# Shaping a nanobody against a pyridoxamine 5'-phosphate oxidase domain protein

The target, a pyridoxamine 5'-phosphate oxidase N-terminal domain-containing protein from the Terrabacteria group: MTPKISRPKFPKGYVDNPTSEVPWEYVEKRLTDSMNYWLCTVRPNGVPHVIPRWGVFMDGKFYYDGSPETRHARNLEQNPNVSLHLESGSEAIILDGTSQAASKPEPELAQRLAEAYRVKYESQGYAPKPDQWDEGGLYVFTPRQCLAWTVFFENPTKFTFES

The starting binder, a nanobody of 125 residues: QVQLVESGGGLVQAGGSLRLSCAASGRPVSSLDMGWFRQAPGKEREFVAAIDKIEGDTYYADSVKGRFTISRDNAKNTVYLQMNSLKPEDTAVYYCAATSPPGANPRNPKSFNYWGQGTQVTVSS

Predicted starting complex, target first:
């Protein structure tokens, strides 16, 4: 499923003459291959909370481990809006959307998640089994839009996901 | 690679205290989420306490809240479990555990990828 592509709106003089767009396939590969994801949530008092996460991008969603006792998970109880971005500002990928605690995944999804985690993180000693999430601890981020560029003045691109 | 070695277990009378130590090598304890788990005979391994690396937040099982304290000493690369007001039901093998994934579930032993060999704690009535 390919999201709708458009230009981000910038103030006059910021990016007057862009010449290209970032393909969604590039963004999807960056999201799939990245090791670290910066998760931004909102505290009840409105103060931002930003922390890195491990996780896997699959089927257009980002799955990650969590605990209902952590600040980022507690923040979701009152405000499910989340910004999620990769590590580079020069070749940026920035998502906004929502996160929530996921129900126990169906066996096929659990096996696919475990395999995706194993491929990415086994060399660093983390390879969960499919039963990892039987008692909770799985979170899912669903993107609504994505802002991306590889050269800011040439190809800033906005992706919008139908929901 | 991270190696964890527990010490400080032993026999103690009910109401007594023990301090367990978990010496880490290979990585600084400040770069790891650290936890203590325990396993009594015939039971599954259960969560006792954890300390996260990012903000140093501590988490405790309800059965040990107020009696046990997890702490770390970065200079000695060691995590401690101070156990006070010990009860016979605290008798178990105590395991130190560590993981590096940010924000892993500290209560789930499946979230931890490094484990020590365990140290026996026996609380006599």
């Amino acid at each position: 499923m390919t999201p709708k592509i458009s230009r981000p709106k910038f103030p006059k003089g910021y990016v007057d003459n862009p010449t290209s767009e970032v393909p969604w396939e590039y963004v999807e590969k960056r999201l799939t291959d990245s090791m670290n994801y910066w998760l931004c949530t909102v505290r009840p008092n409105g103060v931002p909370h930003v922390i890195p996460r491990w996780g896997v991008f699959m089927d257009g969603k980002f799955y990650y481990d969590g605990s209902p006792e952590t600040r980022h998970a507690r923040n979701l109880e009152q405000n499910p809006n989340v910004s999620l971005h990769l590590e580079s500002g020069s070749e940026a990928i920035i998502l906004d959307g929502t996160s929530q605690a996921a129900s126990k995944p169906e066996p096929e999804l659990a096996q696919r998640l475990a395999e995706a985690y194993r491929v990415k993180y086994e060399s660093q000693g983390y390879a969960p089994k499919p039963d990892q999430w039987d008692e909770g601890g799985l979170y899912v981020f669903t993107p609504r839009q994505c802002l991306a560029w590889t050269v800011f003045f040439e190809n800033p691109t906005k992706f919008t996901f139908e929901s | 690679q991270v190696q964890l070695v527990e010490s400080g277990g032993g026999l103690v009378q009910a109401g007594g205290s023990l301090r367990l130590s978990c010496a880490a090598s290979g990585r600084p304890v400040s770069s790891l989420d650290m936890g203590w788990f325990r396993q009594a005979p015939g039971k599954e391994r259960e969560f006792v306490a954890a300390i996260d690396k990012i903000e140093g937040d501590t988490y405790y099982a309800d059965s040990v809240k107020g009696r046990f304290t997890i702490s770390r000493d970065n200079a000695k690369n060691t995590v401690y479990l101070q156990m006070n007001s010990l009860k016979p039901e605290d008798t178990a093998v105590y395991y130190c555990a560590a993981t590096s994934p940010p924000g892993a579930n500290p209560r789930n032993p499946k979230s931890f990828n490094y484990w020590g060999q365990g140290t026996q704690v026996t609380v006599s009535s």

The site on the target combines strand residues (H49, I51, P52, R53, D65), helix residues (Q124, D131, Q132) and loops that include W54, S67, E69, T70, G125, Y126 and G137. Both chains are numbered sequentially, so nanobody positions follow no antibody scheme.

All structures and binding effects here are computed, and none has been measured. Each mutant is made from the current lead, the best design so far, and compared with it. The first lead is the starting nanobody, which has no reliable placement on the target.

## The binder's CDR3 loop

What happens when P106A and R107S trim two neighboring side chains in CDR3? Predicted binding is essentially unchanged, and the starting design stays. The loop gives up a rigid proline and a positive charge, but its position remains uncertain, so there are no contacts to compare.

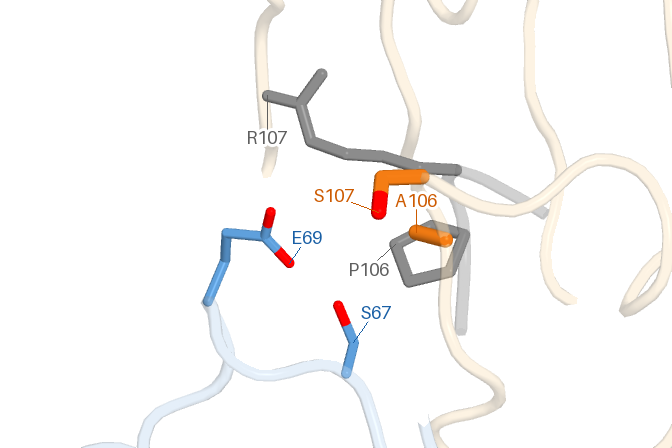
Binder changes P106A and R107S, with old side chains in gray, new ones in orange, and target S67 and E69 in blue. Throughout, dashed lines are the polar contacts of just the one model drawn; only those that persist from model to model count as bonds in the text.

How does G103N fare alongside R107K? Computed binding goes down. Asparagine restricts the backbone more than glycine does, while lysine keeps the charge of arginine. Lost flexibility could matter, although no dependable structure supports that guess.

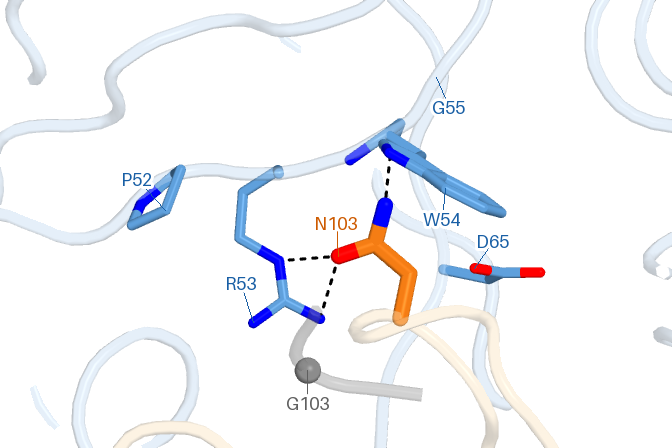
G103N with target P52, R53, W54 and D65.

And if P102E is paired with N113Q? The pair is computed to be unfavorable. One change swaps a ring for a flexible acid, and the other lengthens an amide side chain. The binder still has no settled position, which leaves the cause open.

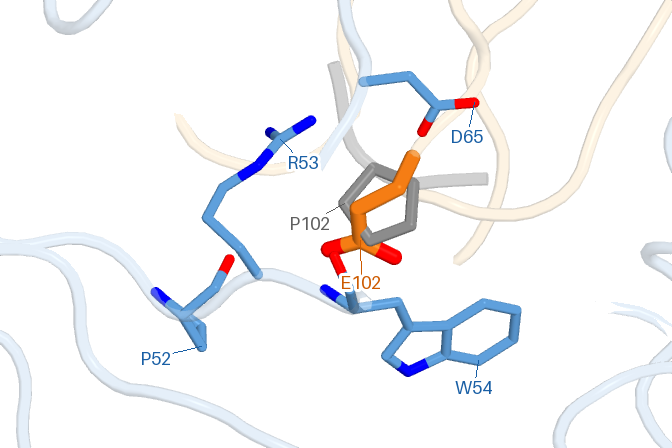
P102E with target P52, R53, W54 and D65, the old binder overlaid on the new pose.

Suppose S100R and R107N move an arginine earlier in the loop: what follows? Predicted binding is reduced. Net charge is the same, but a small residue becomes bulky at 100 and a long one becomes shorter at 107. No trustworthy contacts explain the drop.

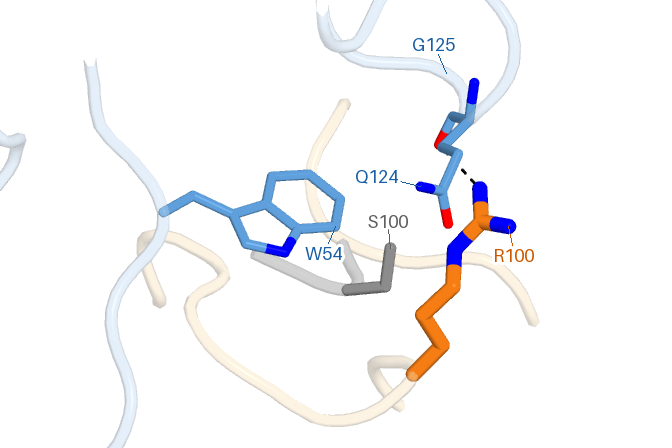
S100R with target W54, Q124 and G125.

What about two aromatic rings, from P102Y and R107H? Computed binding falls, so this mutant is set aside like those before it. Such rings can both stack and form hydrogen bonds, yet here they produce no well-defined complex.

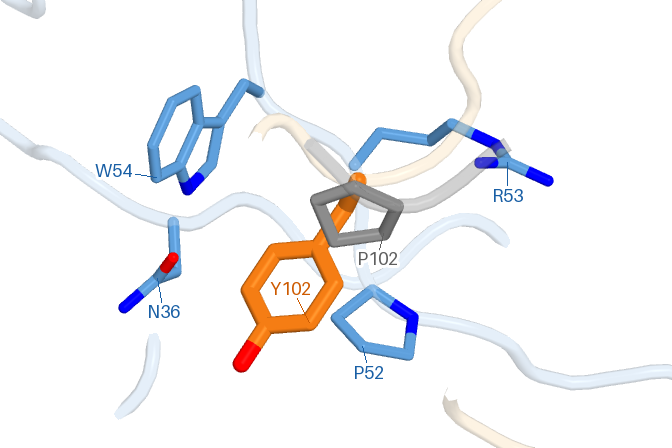
P102Y with target N36, P52, R53 and W54.

Where do S100P and A104I take the design? Computed binding goes up sharply, and this mutant becomes the current lead. The nanobody now has a definite placement, with its P100 against target W54 and G125 and its I104 against target D65. Proline may hold the loop in a suitable shape while isoleucine adds packing surface, but neither can take sole credit.

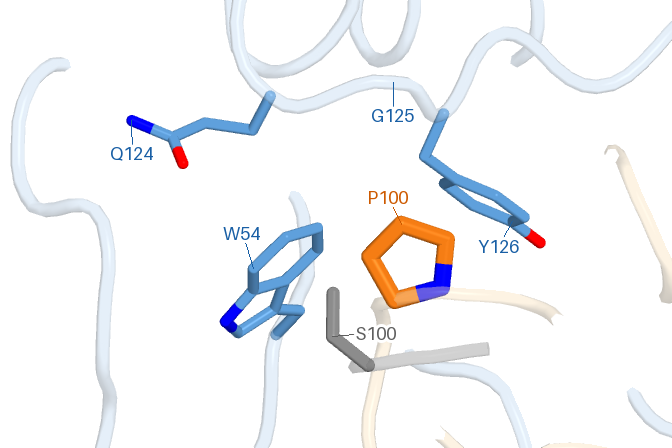
S100P with target W54, Q124, G125 and Y126.

## Around target W54, D65 and Y126

What comes of P101R with R107K? Predicted binding is greatly reduced. In the current lead, binder P101 rests on target W54 and Y126, and binder R107 forms a salt bridge with target E69. The mutant can no longer be placed reliably. Arginine may be too bulky beside the two rings, or lysine may pair less well with the acid.

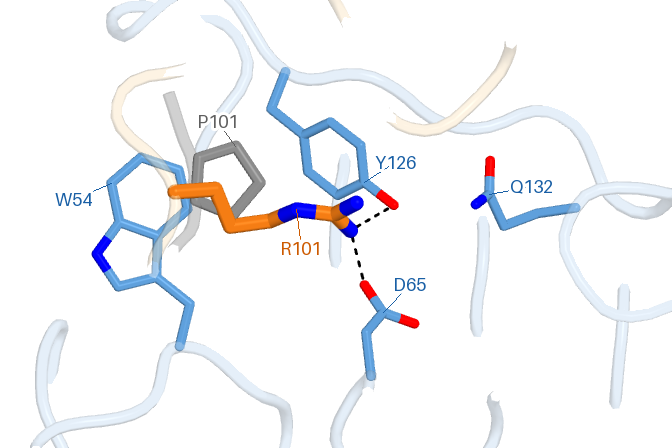
P101R with target W54, D65, Y126 and Q132.

What does I104R do on its own? It is computed to be strongly unfavorable. Binder I104 lies against target D65, so a positive charge looks like a natural partner, yet the complex loses its definition. Perhaps the space suits a compact, branched side chain more than a long, charged one.

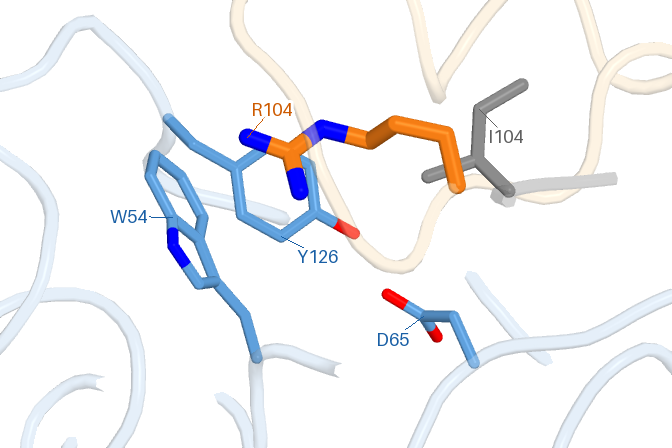
I104R with target W54, D65 and Y126.

How about I104G, together with Y114Q? Computed binding drops steeply, and the placement again becomes uncertain. Glycine removes the side chain that met target D65 and may loosen the loop. Binder Y114 only grazes target G125 in the current lead, but its replacement could still contribute.

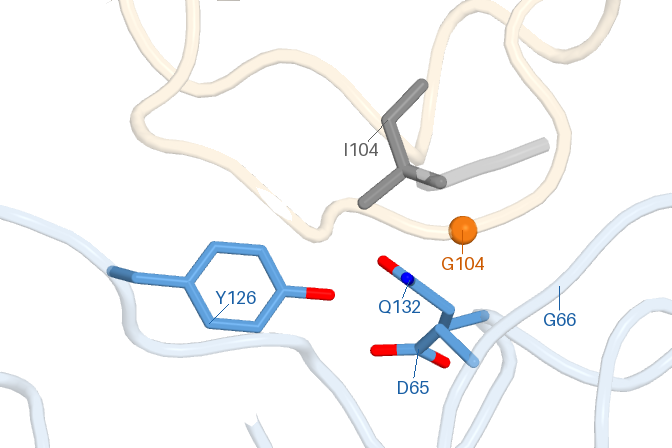
I104G with target D65, G66, Y126 and Q132, the mutant overlaid on the earlier pose.

What is the effect of N113S alone? Predicted binding is much improved, and the change is carried forward. Where asparagine leaned on target Y126, serine forms a hydrogen bond to the backbone of target G125. Its shorter side chain seems to put a polar group at just the distance this loop needs.

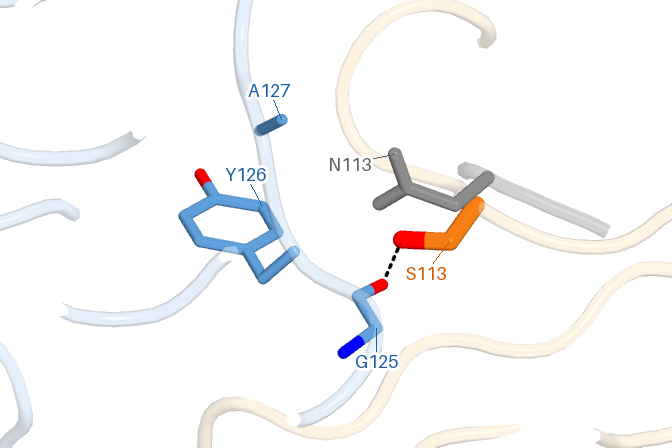
N113S with target G125, Y126 and A127.

## Across the three binder loops

How does the design respond to R27K in CDR1 and R107M in CDR3? Computed binding goes far down. Binder R27 hydrogen-bonds to the backbone of target Q124, a residue that lysine hardly reaches. Methionine still touches target E69 but cannot keep the salt bridge. These two polar losses probably outweigh a new contact between binder Y59 and target T70.

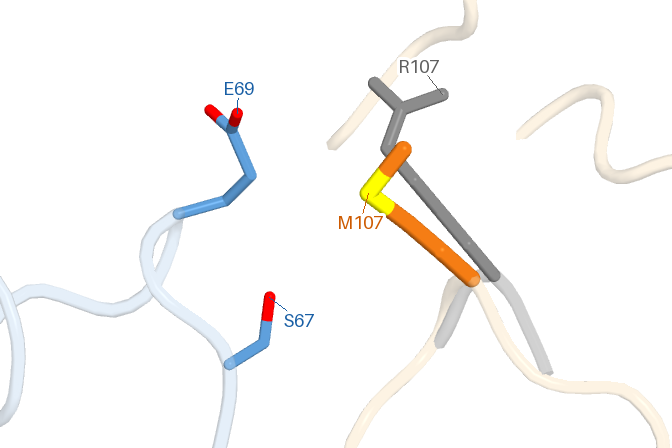
R107M with target S67 and E69.

What if P100A and P102L replace two CDR3 prolines? The pair is computed to be highly unfavorable. Alanine retains little of the packing that P100 had on target W54 and G125. Leucine adds contact with target P52 and trades a backbone hydrogen bond to target R53 for one to W54.

Elsewhere, binder Y59, N105 and P106 gain packing, but binder R27 and G103 lose hydrogen bonds and I104 leaves target D65. Such scattered shifts suggest that one or both prolines set how the loop sits.

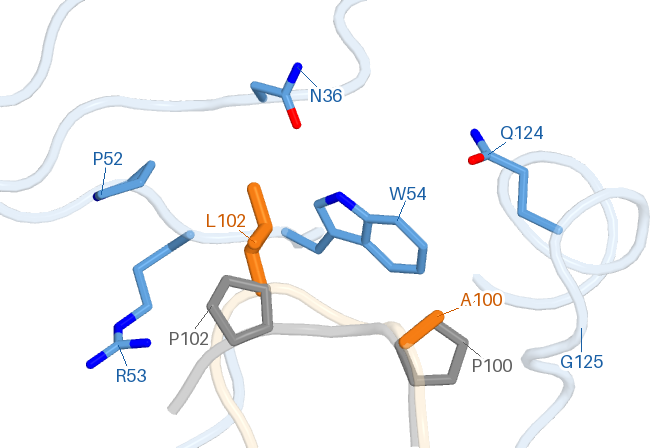
P100A and P102L with target P52, R53, W54, Q124 and G125.

What does E55N in CDR2 bring? Predicted binding is reduced. The binder's glutamate lies against target H49 and hydrogen-bonds to it, whereas asparagine keeps no lasting contact. The position appears to need glutamate's reach, its charge, or both.

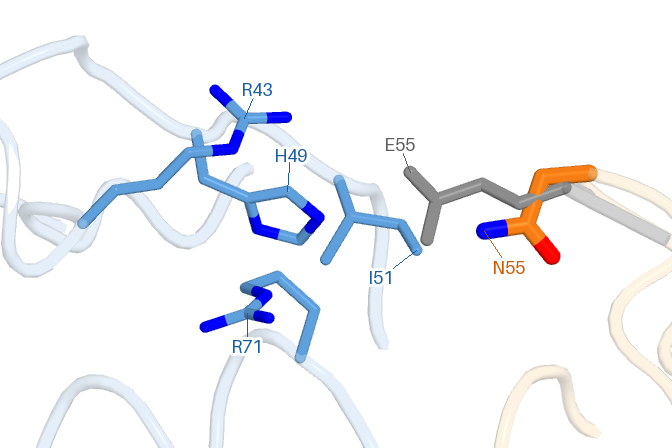
E55N with target R43, H49, I51 and R71.

## CDR3 along the target's loops

How do P101A and P106F work together? Computed binding goes up, making this mutant the current lead. Alanine keeps proline's contacts with target W54 and Y126. Binder P106 only brushed target S67, while phenylalanine covers both S67 and E69.

Binder Y59, I104 and N105 also gain packing on target T70, Y126 and G137, respectively, although binder P102 and G103 lose backbone hydrogen bonds to target R53. Broader packing plausibly explains the gain, but neither change is tested alone.

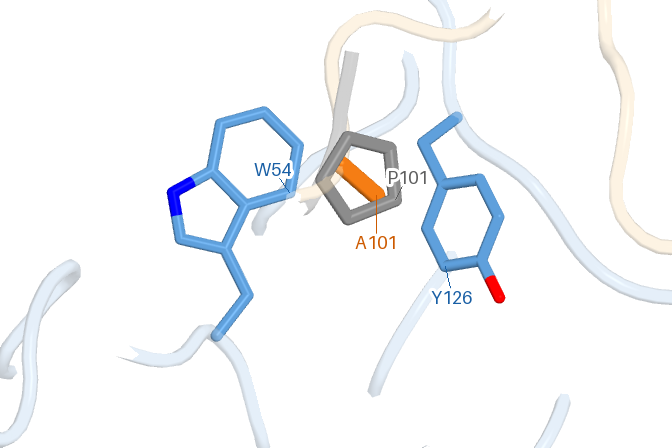
P101A with target W54 and Y126.

What happens when I104R returns, now with I54F in CDR2? Predicted binding is sharply reduced. Binder F54 adds target I51 to the existing contact with P52. Arginine keeps isoleucine's contact with target Y126, forms a salt bridge with target D65, and hydrogen-bonds to Y126 and Q132. Binder S111 also bonds to target Q132.

However, binder Y59, N105 and K110 lose their packing on target T70, G137 and Q132. Making room for the larger side chains, and stripping water from a charge, may cost more than the new bonds return.

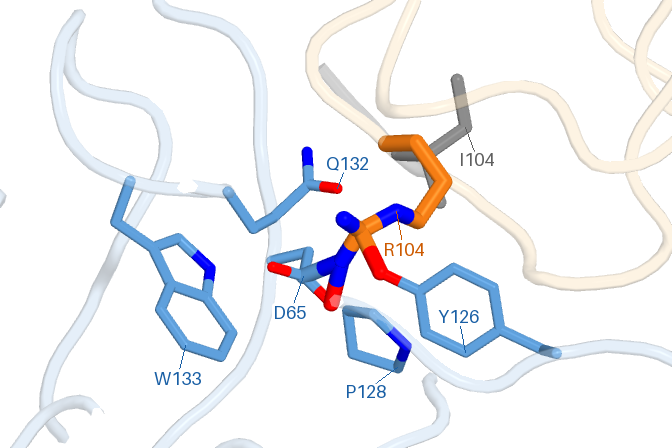
I104R with target D65, Y126, P128, Q132 and W133.

And what results from T99R with N105P? Computed binding falls a long way. Binder T99 scarcely meets target Y126, while arginine hydrogen-bonds to it and pairs with target D65. Binder G103 also gains a backbone bond to target G66. Yet proline only skims target G137, where asparagine packed, and binder I104 comes off target Y126. Either change could be distorting the loop.

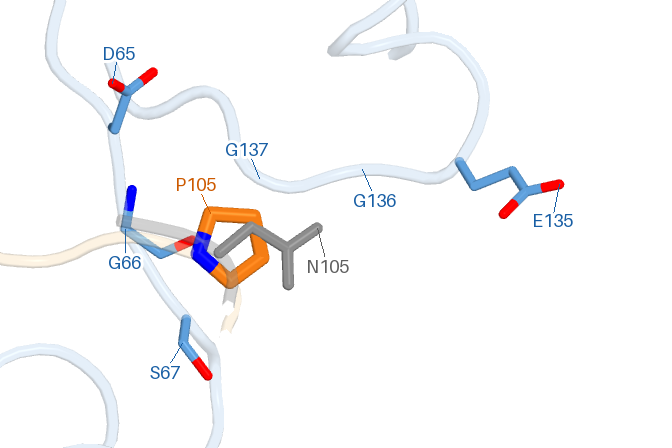
N105P with target D65, G66, S67 and G137.

## The interface as a whole

The best design overall carries S100P, P101A, A104I, P106F and N113S, all in CDR3. Its predicted binding is far above that of the start, and its modelled interface is well defined.

Its sequence: QVQLVESGGGLVQAGGSLRLSCAASGRPVSSLDMGWFRQAPGKEREFVAAIDKIEGDTYYADSVKGRFTISRDNAKNTVYLQMNSLKPEDTAVYYCAATPAPGINFRNPKSFSYWGQGTQVTVSS

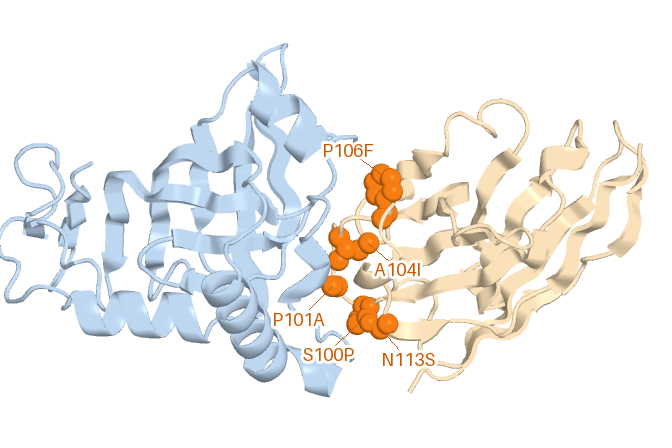
The final complex, with the target in pale blue, the binder in pale orange, and side chains that differ from the start as orange spheres.

The predictions favor a CDR3 that lays compact nonpolar side chains around target W54 and Y126: proline at binder positions 100 and 102, alanine or proline at 101, and isoleucine at 104. Beside them, binder N105 meets target G137, and an aromatic ring at 106 covers target S67 and E69.

Around this core, they favor polar side chains of suitable length. Single changes support serine at binder position 113 for the backbone of target G125, and glutamate at 55 for target H49. Paired changes suggest keeping binder R27 for target Q124 and binder R107 for target E69. Binder N108 and K110 bond to target Q132 and D131, respectively, though neither is varied.

The predictions disfavor arginine at binder position 104, as well as the mutants that put it at 99, 100 or 101. Above all, they caution against chasing a salt bridge to target D65 at the expense of the packing around it.